# Designing a nanobody against a Bacteroidota nucleotidyltransferase family protein

Our target is a nucleotidyltransferase family protein from a Bacteroidota bacterium.

The target sequence: MGINVDTNILSSRDRMILNKINFAGRFEALSRQHPIRPDLDLLMILDFDLTKEILESFGYKIRYFRSERFFQATEKRDGYEFKFNIALEYGQVELIWAVFRDKKLVRPLSRIWMGLYGLLMNVPREQVPLYPFFGDYDELEAVLRESFSLWEDFKREFLAEYPKPM

The starting nanobody, numbered sequentially along its chain: QVKLQESGGGLVQPGGSLRLSCASSVPVSRLLVNGWYRQAPGKQRELVAGIDSEGETGYADSVKGRFTISRDDAKNTVFLQMNSLTTEDTAVYYCNALYGYGLRIRLYWGQGTQVTVSS

Predicted complex (target, then binder):
């Protein structure tokens, strides 16, 4: 998913959605509370079964995409399809969401969280929070709990503002 | 692309000391984490020590109090001072760095330097 050929301007509606759920503040908090640390083992072998169990415990149908190496949660609601992609390389929790309407990506809201933060806050890359990191599976669960909570709030506010497809 | 080059390995007696160096093609102050891993024969590569962009350090329990990681920003080099070495420290030591922005945070590795602790 790129931001280079699509509109890179958040509409007033999109800004209102993101501000109402406090996307920037909650992403900042995740980054600050779960930073990269020099004692994290970047070669930790991911326990795939435990990771999938944690993800499914939040109530989502979870698929793993082996070639792209991410987990995906999907929900179809009111004619939209919401996807949340989560990649876990190097203990980093990469967070990417997408919304589809009639099989077309809704832009610019459909993007990686660092990119969405940059658009919303209009700051240079150096001021964009890094994704959260985890050192154990309790920390991973805590990060994912807030991340999915934010996704639920996003879906609710998106659906309140966007018209239902015909 | 980050290029990393290790030096300082060799043969040392138990109780001895060695200092490993890792030269970086990118300013070491800009690396998210720069550190050392080691791999003994038949084992997985394991974390030894790391230093982040703010200068905070971390160590594996097996080396705490014996090993010290430090960096010299002017030389773009990270050092691992290894004291009180035992035969269990024998391994190939690899320097690494986590670097990048946005979508492209990547883990880079040096080629490794052999440390052998033997009487």
């Amino acid at each position: 998913m790129g931001i280079n050929v699509d509109t890179n301007i958040l509409s007033s509606r999109d800004r209102m959605i993101l501000n109402k759920i406090n996307f920037a503040g909650r992403f900042e908090a995740l980054s600050r509370q779960h930073p990269i640390r020099p004692d994290l083992d970047l070669l930790m072998i991911l326990d795939f079964d435990l990771t999938k169990e944690i993800l499914e415990s939040f109530g989502y149908k979870i698929r793993y995409f082996r070639s792209e190496r991410f987990f995906q949660a999907t929900e179809k609601r009111d004619g939209y399809e919401f996807k949340f992609n989560i990649a876990l390389e190097y203990g980093q929790v990469e967070l990417i969401w997408a919304v589809f309407r009639d099989k077309k990506l809704v832009r610019p809201l459909s993007r990686i969280w660092m990119g969405l933060y940059g658009l919303l806050m209009n700051v240079p890359r150096e001021q964009v929070p890094l994704y959260p990191f985890f050192g154990d599976y309790d920390e991973l669960e805590a990060v994912l709990r807030e991340s999915f909570s934010l996704w639920e709030d996003f879906k609710r506010e998106f659906l309140a503002e966007y018209p239902k497809p015909m | 692309q980050v290029k990393l080059q290790e030096s300082g390995g060799g043969l040392v007696q138990p109780g001895g000391s060695l200092r490993l160096s890792c030269a970086s093609s990118v300013p070491v102050s800009r690396l998210l984490v720069n550190g050392w891993y080691r791999q003994a024969p038949g084992k997985q590569r394991e974390l030894v020590a790391g230093i982040d962009s703010e200068g905070e350090t971390g160590y594996a329990d097996s080396v705490k109090g014996r090993f010290t990681i430090s960096r010299d920003d002017a030389k773009n080099t990270v050092f691992l001072q290894m004291n009180s070495l035992t035969t269990e420290d024998t391994a190939v030591y690899y320097c690494n760095a986590l670097y990048g922005y946005g979508l492209r945070i990547r883990l880079y590795w040096g080629q490794g330097t052999q440390v052998t602790v033997s009487s």

None of these binders has been made or tested, so every structure and binding effect is a computed prediction.

## Y to F at position 59 and L to E at position 107

We begin with Y to F at position 59, in CDR2, and L to E at position 107, in CDR3. The prediction for this pair against the target: strongly unfavorable.

The binder's Y59 only grazes the target's D39, while its L107 rests against the target's L42 and Y90. The variant cannot be placed reliably, so we have no new contacts to inspect. A charge on that hydrophobic surface is a plausible culprit, but we cannot separate the two changes. The starting design remains the parent sequence, our best so far.

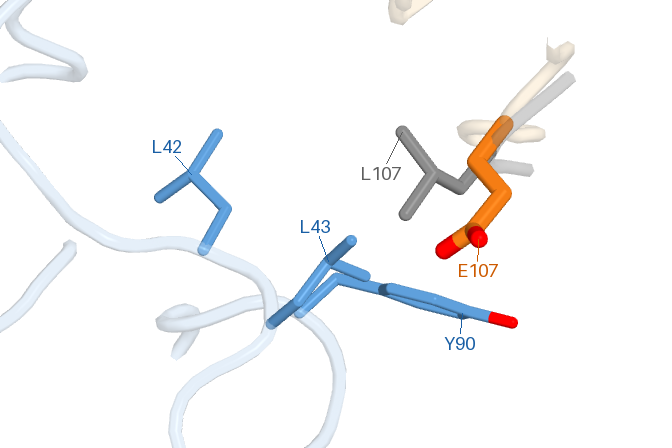
L to E at position 107 beside the target's L42, L43 and Y90, with the old side chain gray, the new one orange and target residues blue. In every panel, a dashed line is a polar contact in that particular model; the text follows the consensus of the predictions, so the two can differ.

## I to N at position 105

Next comes I to N at position 105, in CDR3. This change appears detrimental to predicted binding.

Isoleucine lightly touches the target's Y90 and Q92, and asparagine forms a hydrogen bond to Q92. Why doesn't that help? A polar group must give up water to bond with a partner, and the exchange may not repay the loss of a hydrophobic side chain. We keep isoleucine.

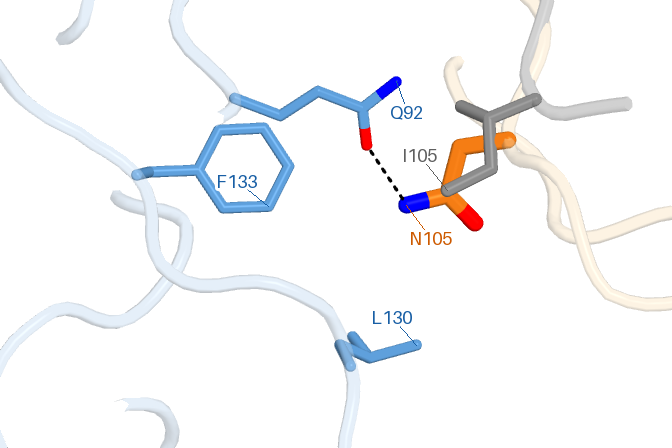
I to N at position 105, with the target's Q92, L130 and F133.

## G to Q at position 50

Now take G to Q at position 50, in CDR2. With it, the complex is predicted to be much weaker.

The glycine just brushes the target's P38, and with glutamine no dependable binding arrangement emerges. Perhaps there is no room for a long side chain so near that target loop. Glycine stays.

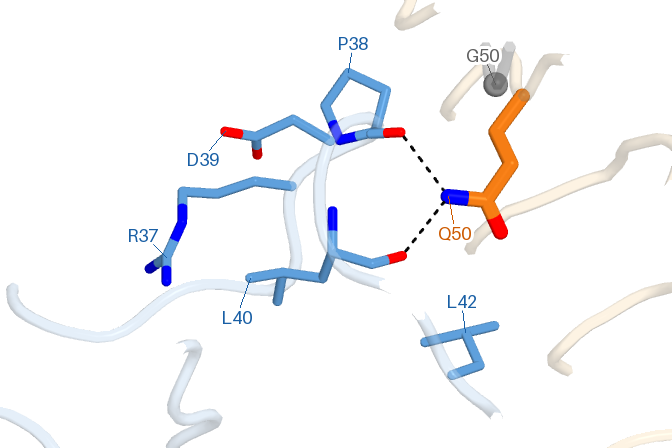
G to Q at position 50, with the target's R37, P38, D39, L40 and L42.

## G to L at position 100

Back in CDR3, we try G to L at position 100. The bottom line: improved binding is predicted.

Glycine has no lasting contact with the target. Leucine reaches the target's M114 and R125, and the binder's R104 also settles against the target's E94. Methionine and the carbon stretch of arginine both make good neighbors for leucine, so the gain probably comes from covering unused surface. This variant becomes the parent sequence.

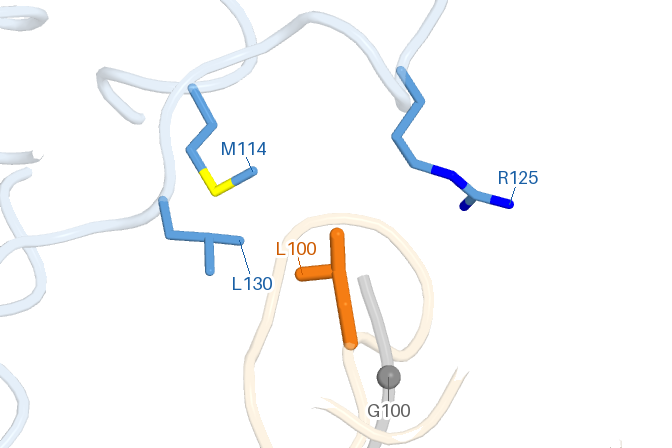
G to L at position 100, with the target's M114, R125 and L130.

## T to G at position 57

Here the change is T to G at position 57, in CDR2. In the model, it stabilizes the complex.

Both residues barely reach the target's P38, so local contacts don't explain the result. Farther away, the binder's I105 gains contact with the target's Q92, while its R104 loses close packing with the target's E94. Glycine may let the backbone settle differently. We carry it forward along with L100.

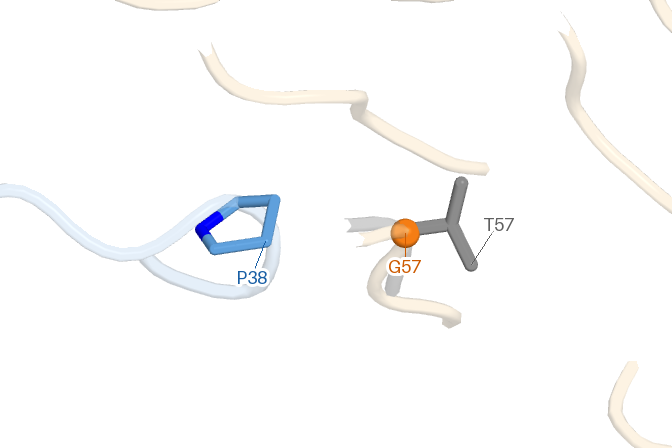
T to G at position 57, with the target's P38.

## G to T at position 57 and I to N at position 105

This trial combines G to T at position 57 with I to N at position 105. The computed verdict against the target: strongly unfavorable.

Position 57 stays on the fringe of the target's P38. In the parent sequence, however, I105 now nestles against the target's Y90, Q92 and F133. Asparagine touches and hydrogen-bonds to Q92 but loses both aromatic partners. Added contacts from the binder's L47 to the target's D41, and from its R104 to the target's E94, don't compensate. Either change could contribute, and we keep neither.

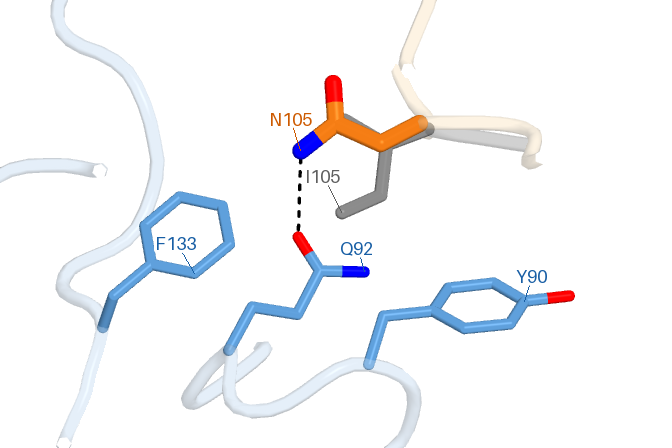
I to N at position 105, with the target's Y90, Q92 and F133.

## I to N at position 105, with G57 in place

Now we make I to N at position 105 by itself. It appears highly detrimental to predicted binding.

Again asparagine bonds to the target's Q92 and gives up Y90 and F133, and again the binder's L47 gains the target's D41. So this change is enough for a large loss. Notice that it costs more than in the starting design, plausibly because isoleucine now has more packing to lose. The parent sequence stands.

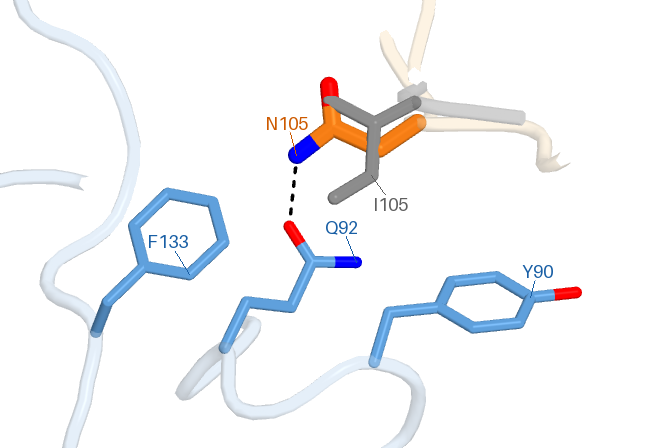
I to N at position 105, shown against the target's Y90, Q92 and F133.

## R to F at position 104 and L to E at position 107

Consider two CDR3 changes, R to F at position 104 and L to E at position 107. When they are introduced, the modeled complex is far weaker.

Phenylalanine cannot keep the salt bridge from the binder's R104 to the target's E94, and glutamate replaces a leucine lying against the target's L42 and Y90. The variant finds no trustworthy placement. Both trials with E107 end this way, which casts suspicion on it, though it is never tried alone. Both changes are dropped.

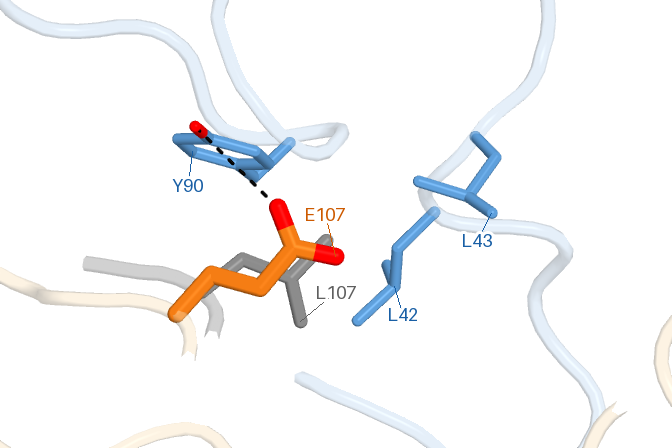
L to E at position 107, with the target's L42, L43 and Y90.

## I to Y at position 105

What about I to Y at position 105? The bottom line: much poorer binding is expected.

Tyrosine keeps the target's Q92 and F133, adds L130 and Y131, and loses Y90. The binder's R104 also moves closer against the target's E94. A wider reach, then, need not mean a better fit. Taken with asparagine, this suggests that the site prefers a compact hydrophobic side chain that stays against Y90. We retain I105.

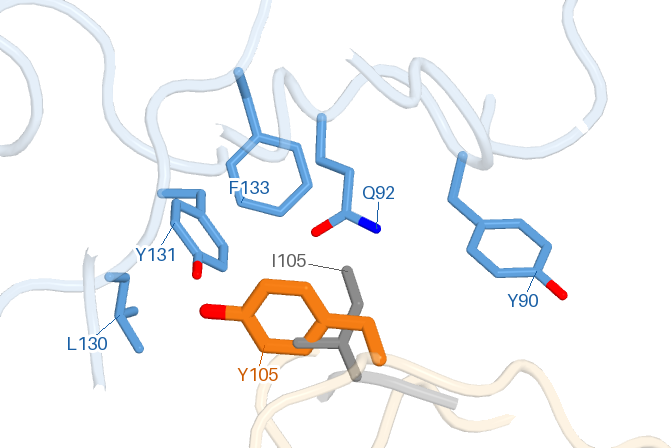
I to Y at position 105, with the target's Y90, Q92, L130, Y131 and F133.

## L to I at position 98

Next is L to I at position 98, in CDR3. When it is modeled, the complex is destabilized.

Leucine meets the target's L42, Y90 and F133. Isoleucine keeps L42 but trades both rings for the target's I36. The binder's Y37 also loses its hydrogen bond to the target's D41, and its L107 leaves the target's L42, although its L47 and L100 gain the target's D41 and L130, respectively. These side chains are isomers, so shape is the likely issue: isoleucine branches nearer the backbone. Leucine stays.

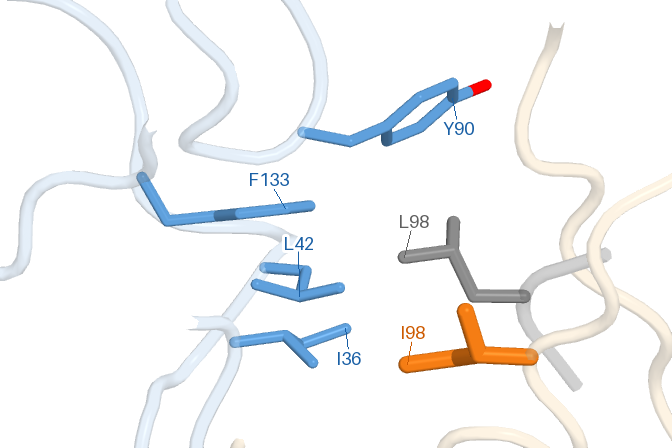
L to I at position 98, with the target's I36, L42, Y90 and F133.

## R to L at position 104

We turn to R to L at position 104. The prediction against the target: unfavorable.

Arginine forms a salt bridge with the target's E94, whereas leucine finds no stable partner. Elsewhere, the binder's L47 gains the target's D41 and its L107 loses the target's L42. The simplest reading is that this position benefits from a positive charge, which leucine cannot supply. We keep arginine.

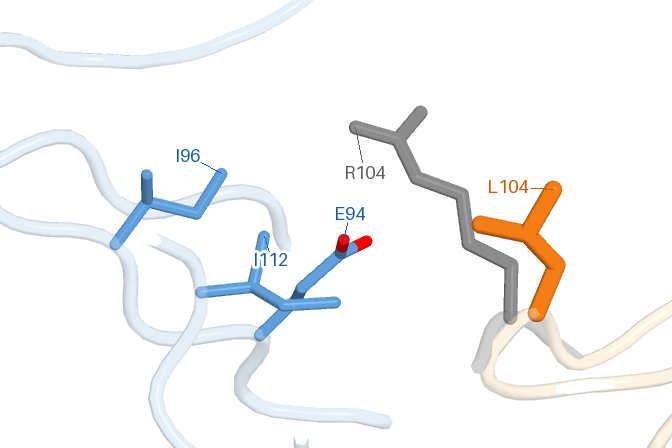
R to L at position 104, with the target's E94, I96 and I112.

## I to R at position 51

In CDR2, we try I to R at position 51. It appears very detrimental to computed binding.

Either residue only skims the target's P38. The binder's V33 loses P38, while its L103 gains the target's G115 and its R104 gains packing with the target's E94 and I112. These shifts don't readily explain so large a loss. This isoleucine commonly points into a nanobody's core, where a charge could disturb the fold. The change is discarded.

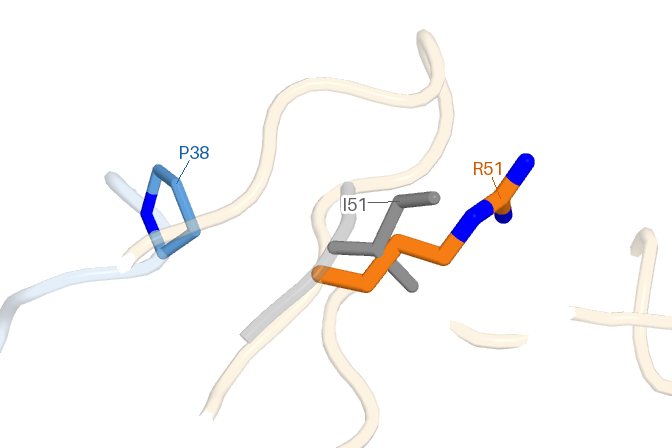
I to R at position 51, with the target's P38.

## L to D at position 100

Now for L to D at position 100. When it is introduced, the complex is predicted to be weaker.

Leucine lies against the target's M114 and R125. Aspartate forms a salt bridge with R125 but gives up that packing, while the binder's L47 picks up the target's D41. Since leucine outperforms both glycine and aspartate, hydrophobic coverage seems to matter more here than pairing charges. L100 remains.

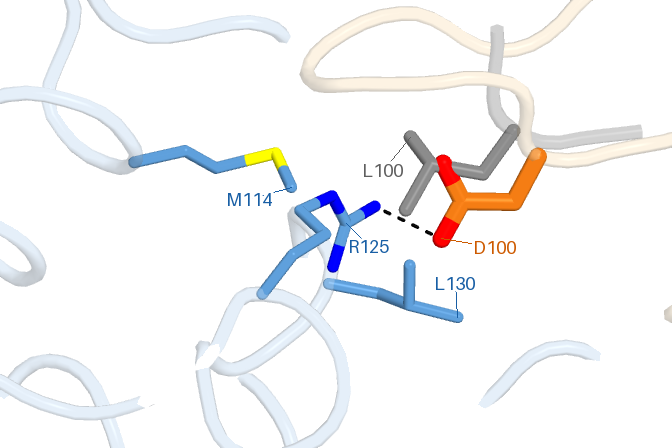
L to D at position 100, with the target's M114, R125 and L130.

## D to T at position 52 and L to F at position 103

This trial pairs D to T at position 52, in CDR2, with L to F at position 103, in CDR3. The bottom line: improved binding, as modeled.

In the parent sequence, D52 hardly touches the target's P38, whereas threonine sits against both R37 and P38. At position 103, leucine contacts the target's M114 and R125, and the larger phenylalanine adds I112 and G115. The binder's E56 gains the target's P38 as its V33 loses it, and its R104 packs against the target's E94. Both new residues plausibly fill space better, but we cannot credit either alone. Both enter the parent sequence.

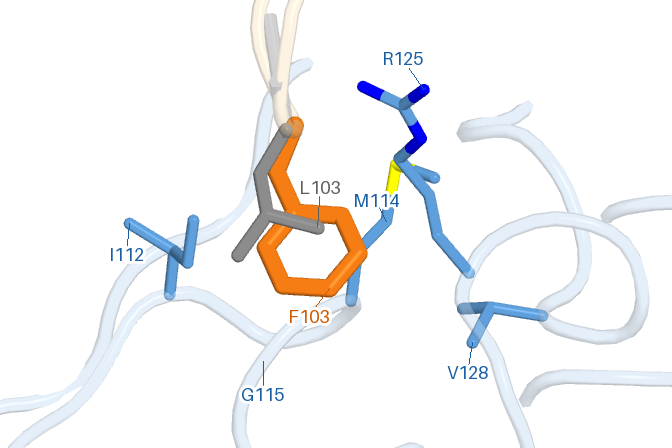
L to F at position 103, with the target's I112, M114, G115, R125 and V128.

## G to V at position 58 and F to V at position 103

Here we make G to V at position 58, in CDR2, and F to V at position 103. In the model, the complex is greatly destabilized.

Valine at position 58 presses against the target's P38 and D39, which glycine only grazes. Valine at position 103 keeps the target's I112 but loses M114, G115 and R125. The binder's L32, L98 and R104 also lose packing with the target's L130, F133 and E94, respectively. Crowding at one position, a gap at the other, or both could be responsible. Neither change is kept.

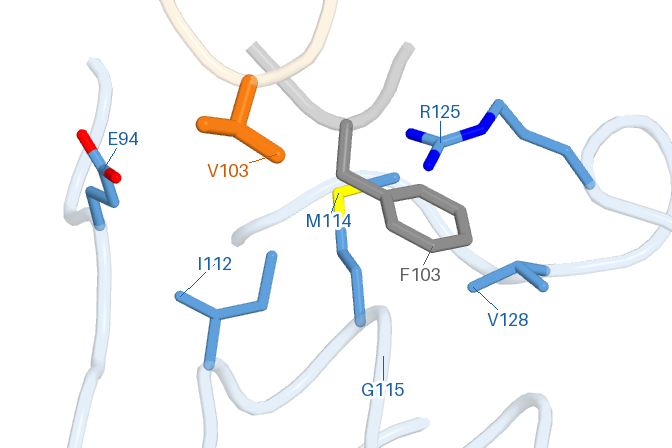
F to V at position 103, with the target's E94, I112, M114, G115, R125 and V128.

## What this target wants from a binder

The best design carries D to T at position 52, T to G at position 57, G to L at position 100 and L to F at position 103. It is predicted to bind far better than the starting nanobody, and its interface is modeled with confidence.

Its sequence: QVKLQESGGGLVQPGGSLRLSCASSVPVSRLLVNGWYRQAPGKQRELVAGITSEGEGGYADSVKGRFTISRDDAKNTVFLQMNSLTTEDTAVYYCNALYLYGFRIRLYWGQGTQVTVSS

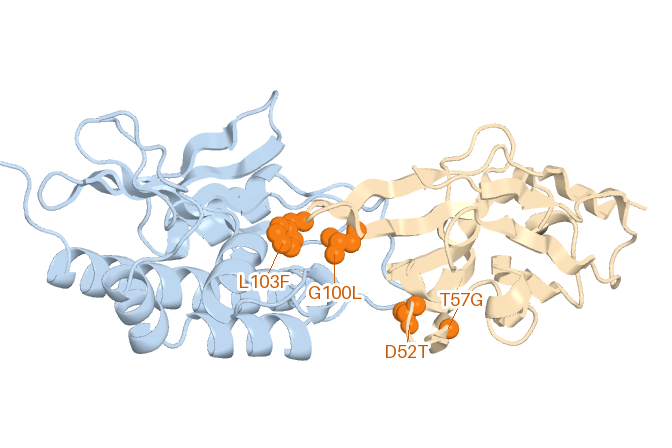
The whole final complex, with the target pale blue, the binder pale orange and side chains that differ from the start as orange spheres.

The predictions favor a largely hydrophobic CDR3 with closely fitted shapes. The binder's L98, I105 and L107 gather around the target's Y90, with L98 and I105 also reaching F133. Leucine is preferred at position 100, where it can reach the target's M114 and R125, and the binder's F103 covers the target's I112, M114, G115 and R125. Position 104 favors arginine, paired with the target's E94.

In CDR2, the predictions favor glycine at positions 50 and 57 and isoleucine at 51. The binder's T52 and E56 meet the target's P38, though T52 is supported only together with F103.

Other contacts come from positions never varied. In the framework, the binder's Y37 hydrogen-bonds to the target's D41 and L42 backbone, its Y37, R45 and W109 surround the target's L43, and its L47 meets the target's D39 and D41. In CDR1, the binder's L32 contacts the target's L130, and its V33 the target's I36 and L42.

The predictions argue against trading hydrophobic packing for a lone polar bond at positions 100 and 105, and against isoleucine at 98, leucine at 104, tyrosine at 105, glutamine at 50 and arginine at 51. Glutamate at 107 and valine at 58 or 103 are suspect too, although we see them only in paired changes.